The target was a glyoxalase/fosfomycin resistance/dioxygenase domain-containing protein from Pseudonocardiaceae.

Target sequence: MTVVTIPILPSPDLDATARFYATLGFTTQERHPEYLLASRPDGAELHFYEQEKVDPKTDAGGCYLRFTSATEARSLHETWSALSLDGARLDAPVETDYGLLEFALVDPHGNLVRVGGFLGH

Starting binder sequence: SKKTWKEEVKELLERAKKNYEKGNLEIAAAYGMIAGFIELMKDNPKYRKKLAEELKEVEKLDAQQ

A model of the two together, with the target as the first chain:
């Protein structure tokens, strides 16, 4: 028996969220009236619930996607950096002194998706 | 609290580095993650409250080794 934890983030427009995360390589076809399921082949899974107003400064959520290795995290950054990410922010990767490569994506509604991977792999 | 978010981030990153140097990779990653979210979510009080709870759990794990 395996337990997984799935981040659930707010969205004021689930159709816009579905389109945005599809450009990032998520499968977003499982769309319900007030809920959206998004998944990637690498096993990342995010859900979104409808919230009429999401102040990107004070109401947005966050999650952390951690790969086993920095190579995987850097590869994802390269893929995402080649995209047109209207309304979003993709920060450059940083090799930290605590053993991880890390970067951040801020989606168009202010949700923070951080990505990391261990440098020693 | 008297501690600014910048001071809290600095302290947690030092803990992350110390754990990394000892080979405690998961604890190091956890401190680094929390420090980064404190900085990036400094204006989001709901998320900051969640981070404070997560920090207590990481500190508990750190103390057990």
């Amino acid at each position: 028996m395996t337990v997984v934890t799935i981040p659930i983030l707010p969205s004021p427009d689930l159709d816009a969220t579905a389109r945005f995360y599809a450009t990032l390589g998520f499968t977003t076809q499982e769309r319900h009236p007030e809920y959206l399921l998004a998944s990637r082949p690498d096993g990342a899974e995010l859900h979104f619930y409808e919230q009429e107003k999401v102040d990107p400064k004070t109401d947005a959520g966050g999650c952390y996607l951690r790969f086993t290795s920095a190579t995987e995290a850097r590869s994802l950054h390269e893929t995402w950096s080649a995209l047109s990410l209207d309304g979003a922010r993709l920060d450059a990767p940083v090799e930290t002194d605590y053993g991880l490569l890390e970067f951040a994506l801020v989606d168009p509604h202010g949700n923070l998706v951080r990505v990391g991977g261990f440098l020693g792999h | 609290s008297k501690k600014t978010w910048k001071e809290e981030v600095k302290e947690l990153l030092e803990r992350a580095k110390k754990n990394y140097e000892k080979g405690n990779l998961e604890i190091a990653a956890a401190y680094g993650m929390i420090a980064g979210f404190i900085e990036l979510m400094k204006d989001n009080p709901k998320y900051r409250k969640k981070l404070a709870e997560e920090l207590k759990e990481v500190e508990k794990l750190d103390a057990q080794q």

Nothing here was measured in an experiment; all structures and effects on binding were computational predictions.

The first trial made the change K17R in helix 1 of the binder, where the lysine rested against D97 in a target loop. The predicted outlook for binding was about neutral. The arginine lay against D97 too, so one long, positively charged side chain probably served as well as the other. The starting binder remained the working design.

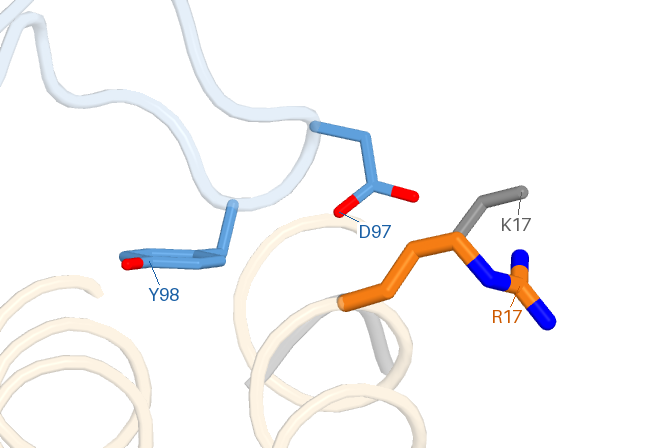
K17R near target D97 and Y98, with the old side chain in gray, the new one in orange and the target's residues in blue. These views use one predicted model apiece and draw its polar contacts as dashes; the text follows the consensus of the predictions, so the two can differ.

Next came A30E in helix 2, where the alanine had no consistent contact with the target. The binder carrying it outperformed the working design in predicted binding. The glutamate formed a salt bridge with R66, on a target strand. The likely gain came from reaching a positive charge that alanine could neither touch nor complement. A30E was carried forward.

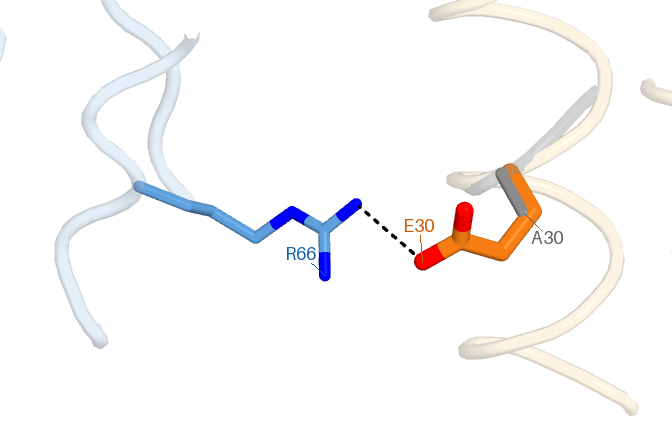
A30E with target R66.

The third trial was A16Y/E26N. In the binder, A16 of helix 1 packed against the target's Y98, and E26 of helix 2 made a salt bridge with the target's R66. In the prediction, the pair appeared to impair binding severely. The variant could not be placed on the target with confidence. A tyrosine may have been too large for the space beside Y98, and asparagine lacked the charge to pair with R66, but the two effects could not be separated. Neither change was kept.

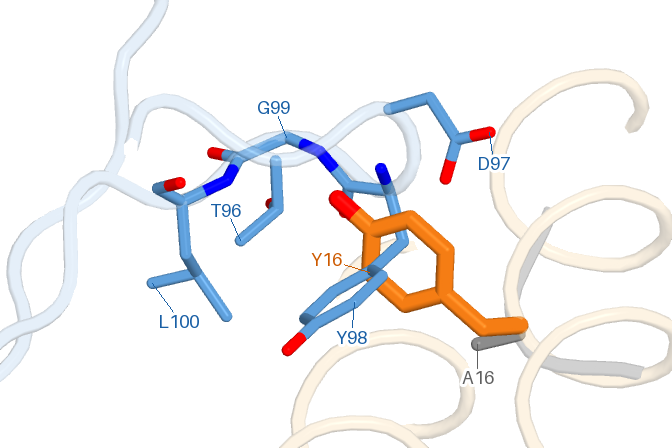
A16Y, laid onto the earlier design's pose, with target D97, Y98, G99 and L100.

In A29G/K46L, the helix 2 alanine had been nestled against the target's L100 and F118, while the helix 3 lysine only grazed the target's D59. As far as predicted binding went, the combination was highly detrimental. No reliable binding arrangement emerged. Glycine removed a methyl group from a hydrophobic contact and tends to loosen helices, which offered one explanation, though the leucine could also have contributed. The working design stayed as it was.

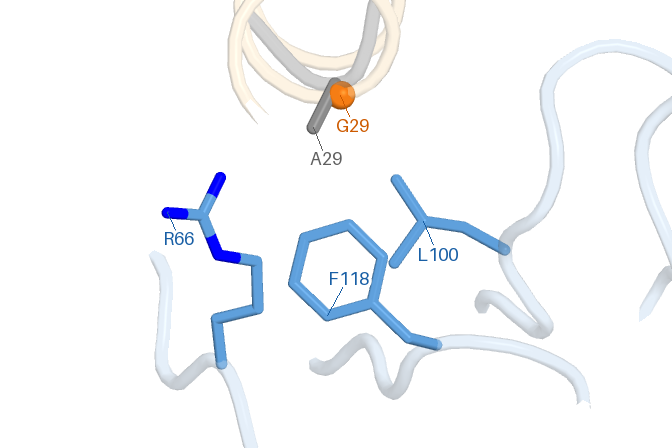
A29G with target R66, L100 and F118.

F37M/N44S altered helix 2 and the loop after it. The binder's F37 lay across the target's strand residues G62, C63, Y64, L112 and R114. Its N44 packed against the target's T58 and hydrogen-bonded to the backbone of A60. The computed verdict was that the pair strongly destabilized binding, and it was dropped. Methionine kept most of the ring's partners but lost Y64, and serine merely brushed the target's K57, T58 and A60, without the hydrogen bond. The binder's A29 gained a contact with target R66. Losing the broad aromatic face, the reach of the asparagine or both probably outweighed that addition.

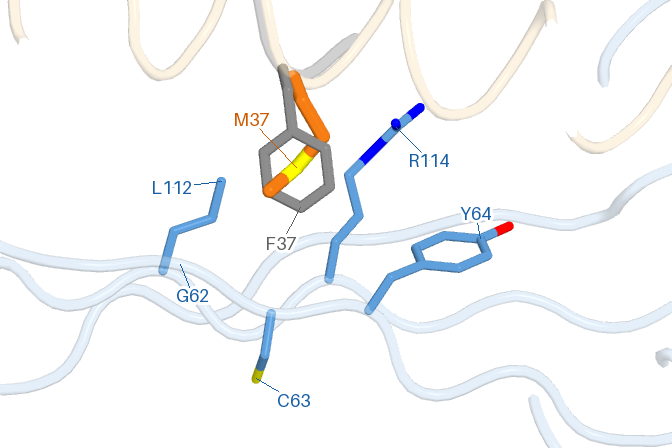
F37M with target G62, C63, Y64, L112 and R114.

G32M/G36F replaced two glycines in helix 2, the first in faint contact with the target's Y98 and R114 and the second with R114 alone. The binder's predicted hold on the target became much looser. There was no trustworthy model of the complex to inspect. A glycine that hardly touches the target can still matter by letting a helix lie close, and one or both of these large side chains may have prevented that. Both glycines were retained.

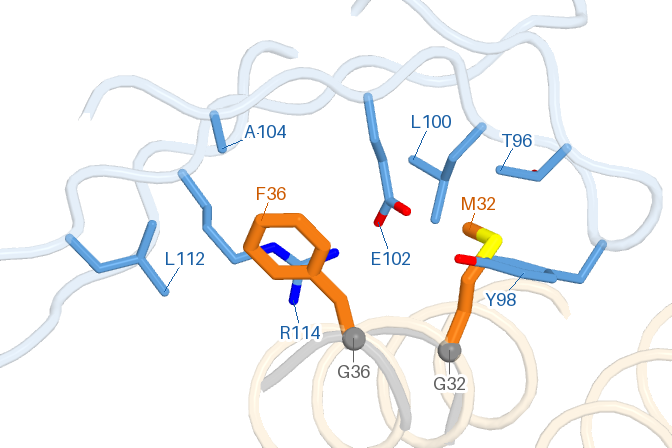
G32M/G36F, laid onto the earlier design's pose, with target Y98, L100, E102, L112 and R114.

The next trial was D43E, in the binder loop after helix 2. In the working design, the aspartate made only light contact with the target's loop residues K57 and T58. The predicted binding outlook was strongly negative. The variant had no dependable position on the target, although the change preserved the charge and added just a methylene group. The old contacts did not explain so large an effect; perhaps the shorter aspartate helped shape the binder's own loop. D43 stayed.

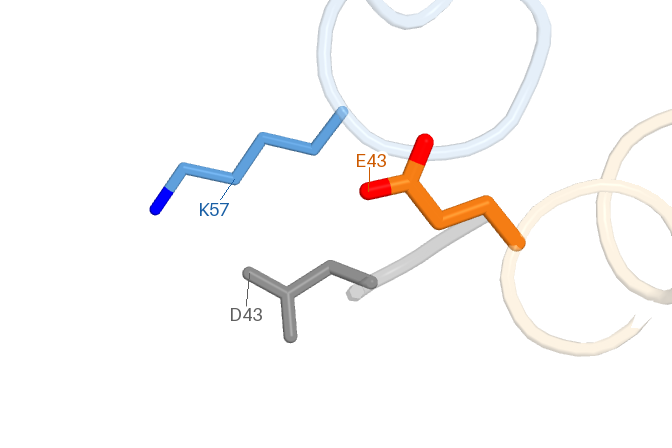
D43E, laid onto the earlier design's pose, with target K57.

D43E/Y47W combined that same loop change with one in helix 3, where the tyrosine sat against the target's G62 and hydrogen-bonded to its backbone. This binder fell far short of the working design in predicted binding. Again its placement was uncertain. Since D43E had done the same by itself, the trial said little about tryptophan at position 47, except that it offered no rescue. Both changes were set aside.

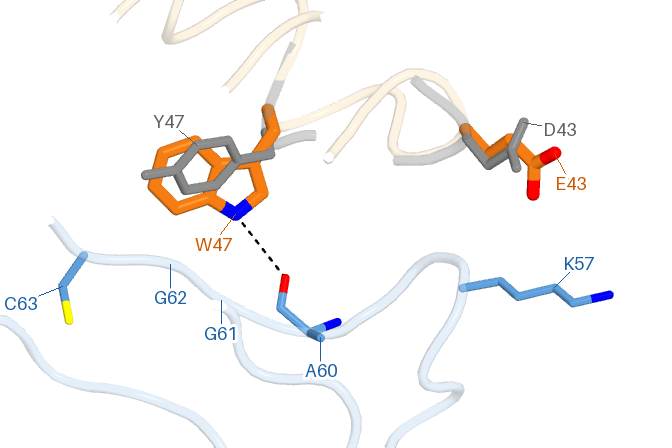
D43E/Y47W with target K57, A60, G61 and G62.

E30H/K46A replaced the binder glutamate that paired with the target's R66, along with the lysine that skimmed the target's D59. The pair appeared to weaken binding in the prediction. Histidine made only marginal contact with R66, alanine had no stable target partner, and the binder's M41 lost its packing against target G61. A mostly uncharged histidine would be a poor substitute in a salt bridge, which agreed with the earlier gain from A30E, although K46A may have shared in the loss. The working design kept E30 and K46.

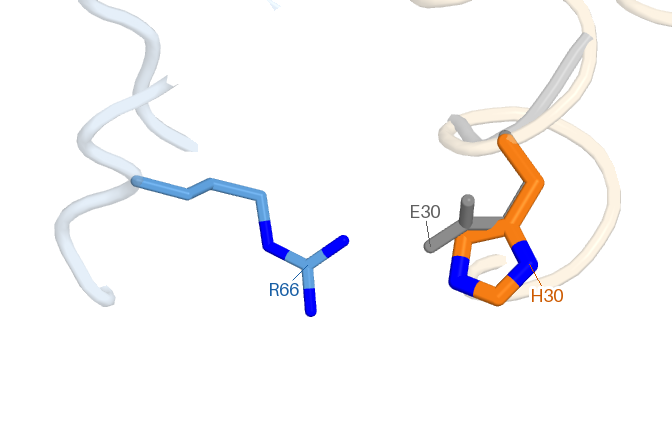
E30H with target R66.

M33I/N44Y followed. The binder's M33, in helix 2, packed against the target's Y64 and had a backbone hydrogen bond with R114, while its N44 engaged the target's T58 and the backbone of A60. For predicted binding, the pair was very harmful, and it was discarded. No convincing complex was obtained. Isoleucine branches close to the backbone and may not have fitted where flexible methionine did, and tyrosine was unlikely to reproduce the asparagine's hydrogen bond. Either could have been responsible.

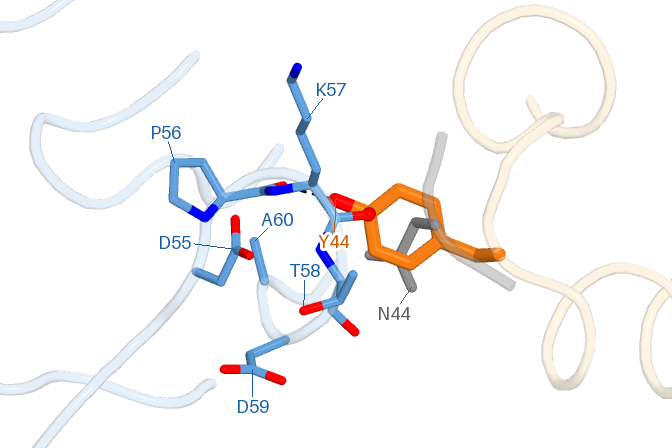
N44Y with target K57, T58, D59 and A60.

L40Y/K42P involved the end of helix 2 and the adjoining loop. The leucine packed against the target's L112 and R114, and the lysine had no lasting target contact. The computed verdict was that the pair stabilized binding. Tyrosine still packed against L112 and, in place of R114, reached the target's A104 and hydrogen-bonded to D91. Proline made no steady contact either, but the neighboring binder residue D43 gained a salt bridge with target K57. The tyrosine plausibly suited a hydrophobic patch with an acidic rim, while the proline may have stiffened the loop in a useful shape. Neither was tested alone, and both joined A30E in the working design.

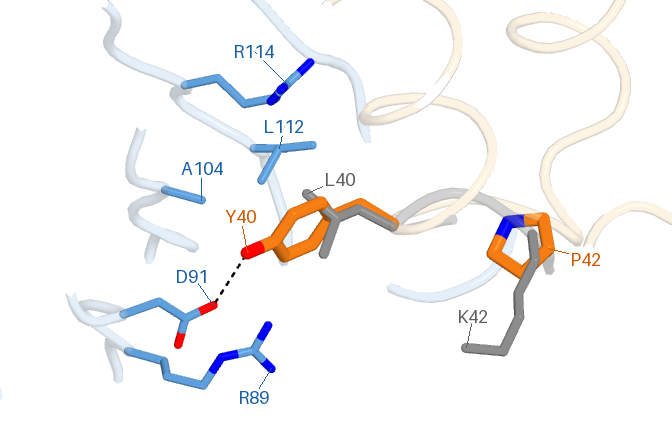
L40Y/K42P with target R89, D91, A104, L112 and R114.

Y47M replaced the helix 3 tyrosine that packed against the target's G62 and hydrogen-bonded to its backbone. The modelled hold on the target became tighter. Methionine made only glancing contact with the target's G61 and G62, and the hydrogen bond was gone, but the binder's P45 now packed against target T58. The contacts at position 47 did not account for the gain. Possibly a slimmer, more flexible side chain let the start of helix 3 settle against the target loop. Y47M was carried forward.

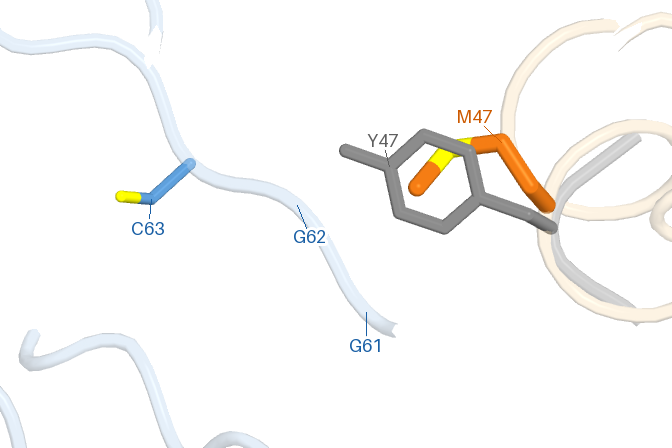
Y47M with target G61, G62 and C63.

In A28V/N44D, the helix 2 alanine had been in slight contact with the target's Y98, and the loop asparagine had kept its ties to the target's T58 and A60 backbone. The predicted outlook for binding was much poorer. The variant lacked a well-defined binding mode. Aspartate cannot donate a side-chain hydrogen bond as asparagine can, and it put a negative charge near the target's D59, while valine added bulk near Y98. This trial could not tell those possibilities apart, and neither change was adopted.

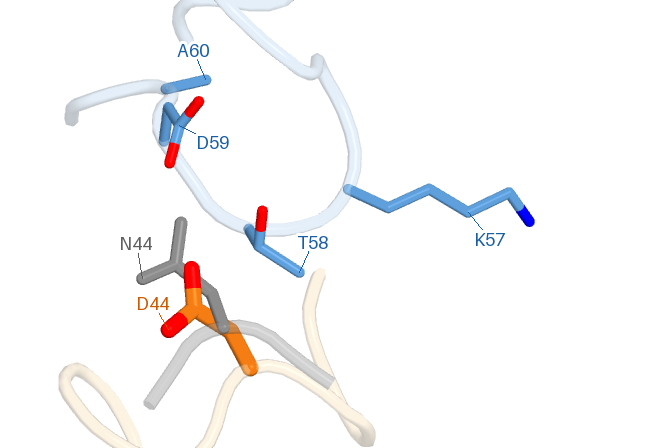
N44D with target K57, T58, D59 and A60.

L13M was made in helix 1, where the leucine leaned on the target's Y98. The resulting binder roughly matched the working design in predicted binding. Methionine packed against the same ring, suggesting that either medium-sized hydrophobic side chain could supply this contact. The leucine was left in place.

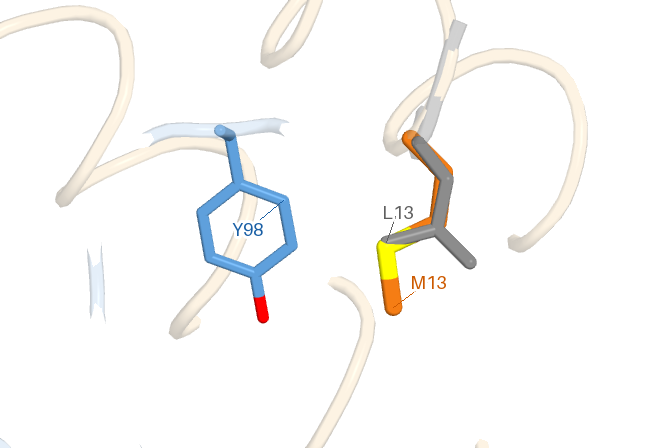
L13M with target Y98.

A16G/F37Y removed the binder methyl group that packed against the target's Y98 and added a hydroxyl to the ring lying over the target's G62, C63, Y64, L112 and R114. By the prediction, the pair appeared to impair binding. Glycine scarcely reached Y98. Tyrosine hydrogen-bonded to the backbone of C63 and Y64 and still packed against G62, C63 and L112, but no longer against Y64 or R114. The binder's P45 also lost its contact with target T58. The new hydrogen bonds apparently did not make up for the lost packing, though the cost could not be assigned to one change. The working design was unchanged.

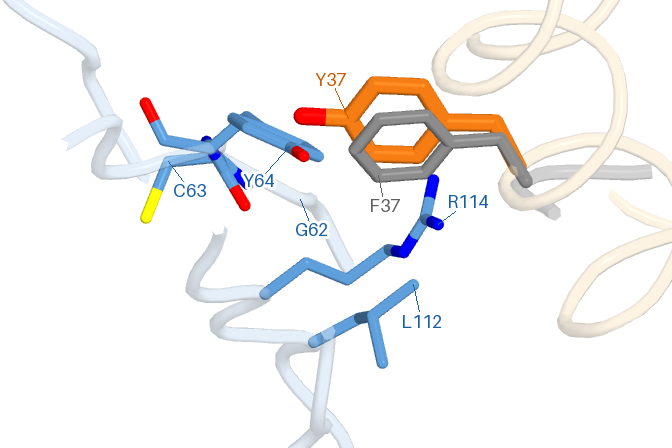
F37Y with target G62, C63, Y64, L112 and R114.

A28V was then tried alone, replacing the helix 2 alanine that just brushed the target's Y98. Where predicted binding was concerned, it was markedly detrimental. Valine did pack against Y98, and the binder gained a salt bridge from K17 to target D97 and packing from L25 to target F118. Meanwhile, the binder's A29 traded F118 for the target's R66. The rearrangement suggested that the branched side chain pushed the helix into a less favorable position despite the added contacts. It also meant that the loss with A28V/N44D need not have come from the aspartate. A28 was retained.

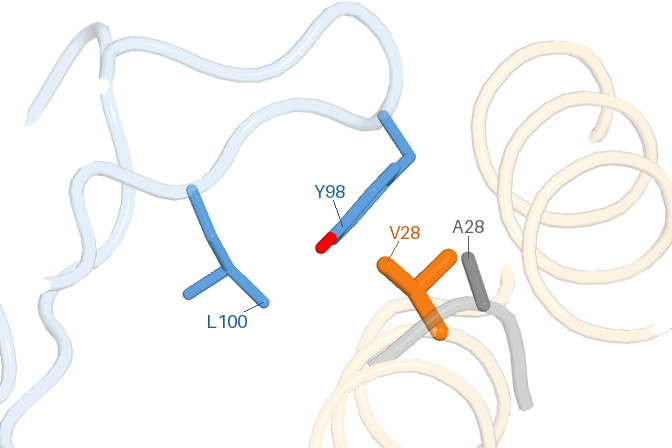
A28V with target Y98 and L100.

The best design overall carried A30E/L40Y/K42P/Y47M. Its predicted binding was far better than that of the starting binder, and its interface was modelled with confidence.

Final binder sequence: SKKTWKEEVKELLERAKKNYEKGNLEIAAEYGMIAGFIEYMPDNPKMRKKLAEELKEVEKLDAQQ

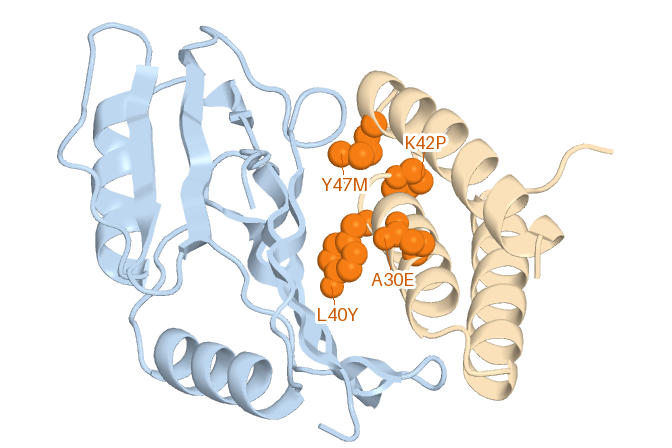
The whole final complex, with the target in pale blue, the binder in pale orange and the side chains that differ from the start as orange spheres.

The predictions favored a binder that laid helix 2 closely across the target's strands. There, binder F37 supplied a broad nonpolar ring over target G62, C63, Y64, L112 and R114, and M33 a flexible hydrophobic side chain against Y64. Binder Y40, introduced together with P42, combined packing on target A104 and L112 with a hydrogen bond to D91. A glutamate at binder position 30, near target R66, was also favored, although its salt bridge was not among the final model's main contacts. Around target Y98, the binder used leucine or methionine at 13, alanine at 16 and tyrosine at 20, with lysine or arginine at 17 beside target D97.

Along the target loop from K57 to G61, the favored binder residues were M41 and P45 for packing, the short acidic D43 for a salt bridge, and N44 for a backbone hydrogen bond. Methionine was preferred to tyrosine at nearby position 47. The clearest changes to avoid were A28V and D43E, each very costly alone in the predictions. Variants that enlarged A16, G32 and G36, trimmed A16 or A29 to glycine, or replaced M33, F37 or N44 also fared worse, though always with two changes at once. Overall, the predictions favored keeping the small residues along the closely fitting helices and adding polar partners at the edges of the interface.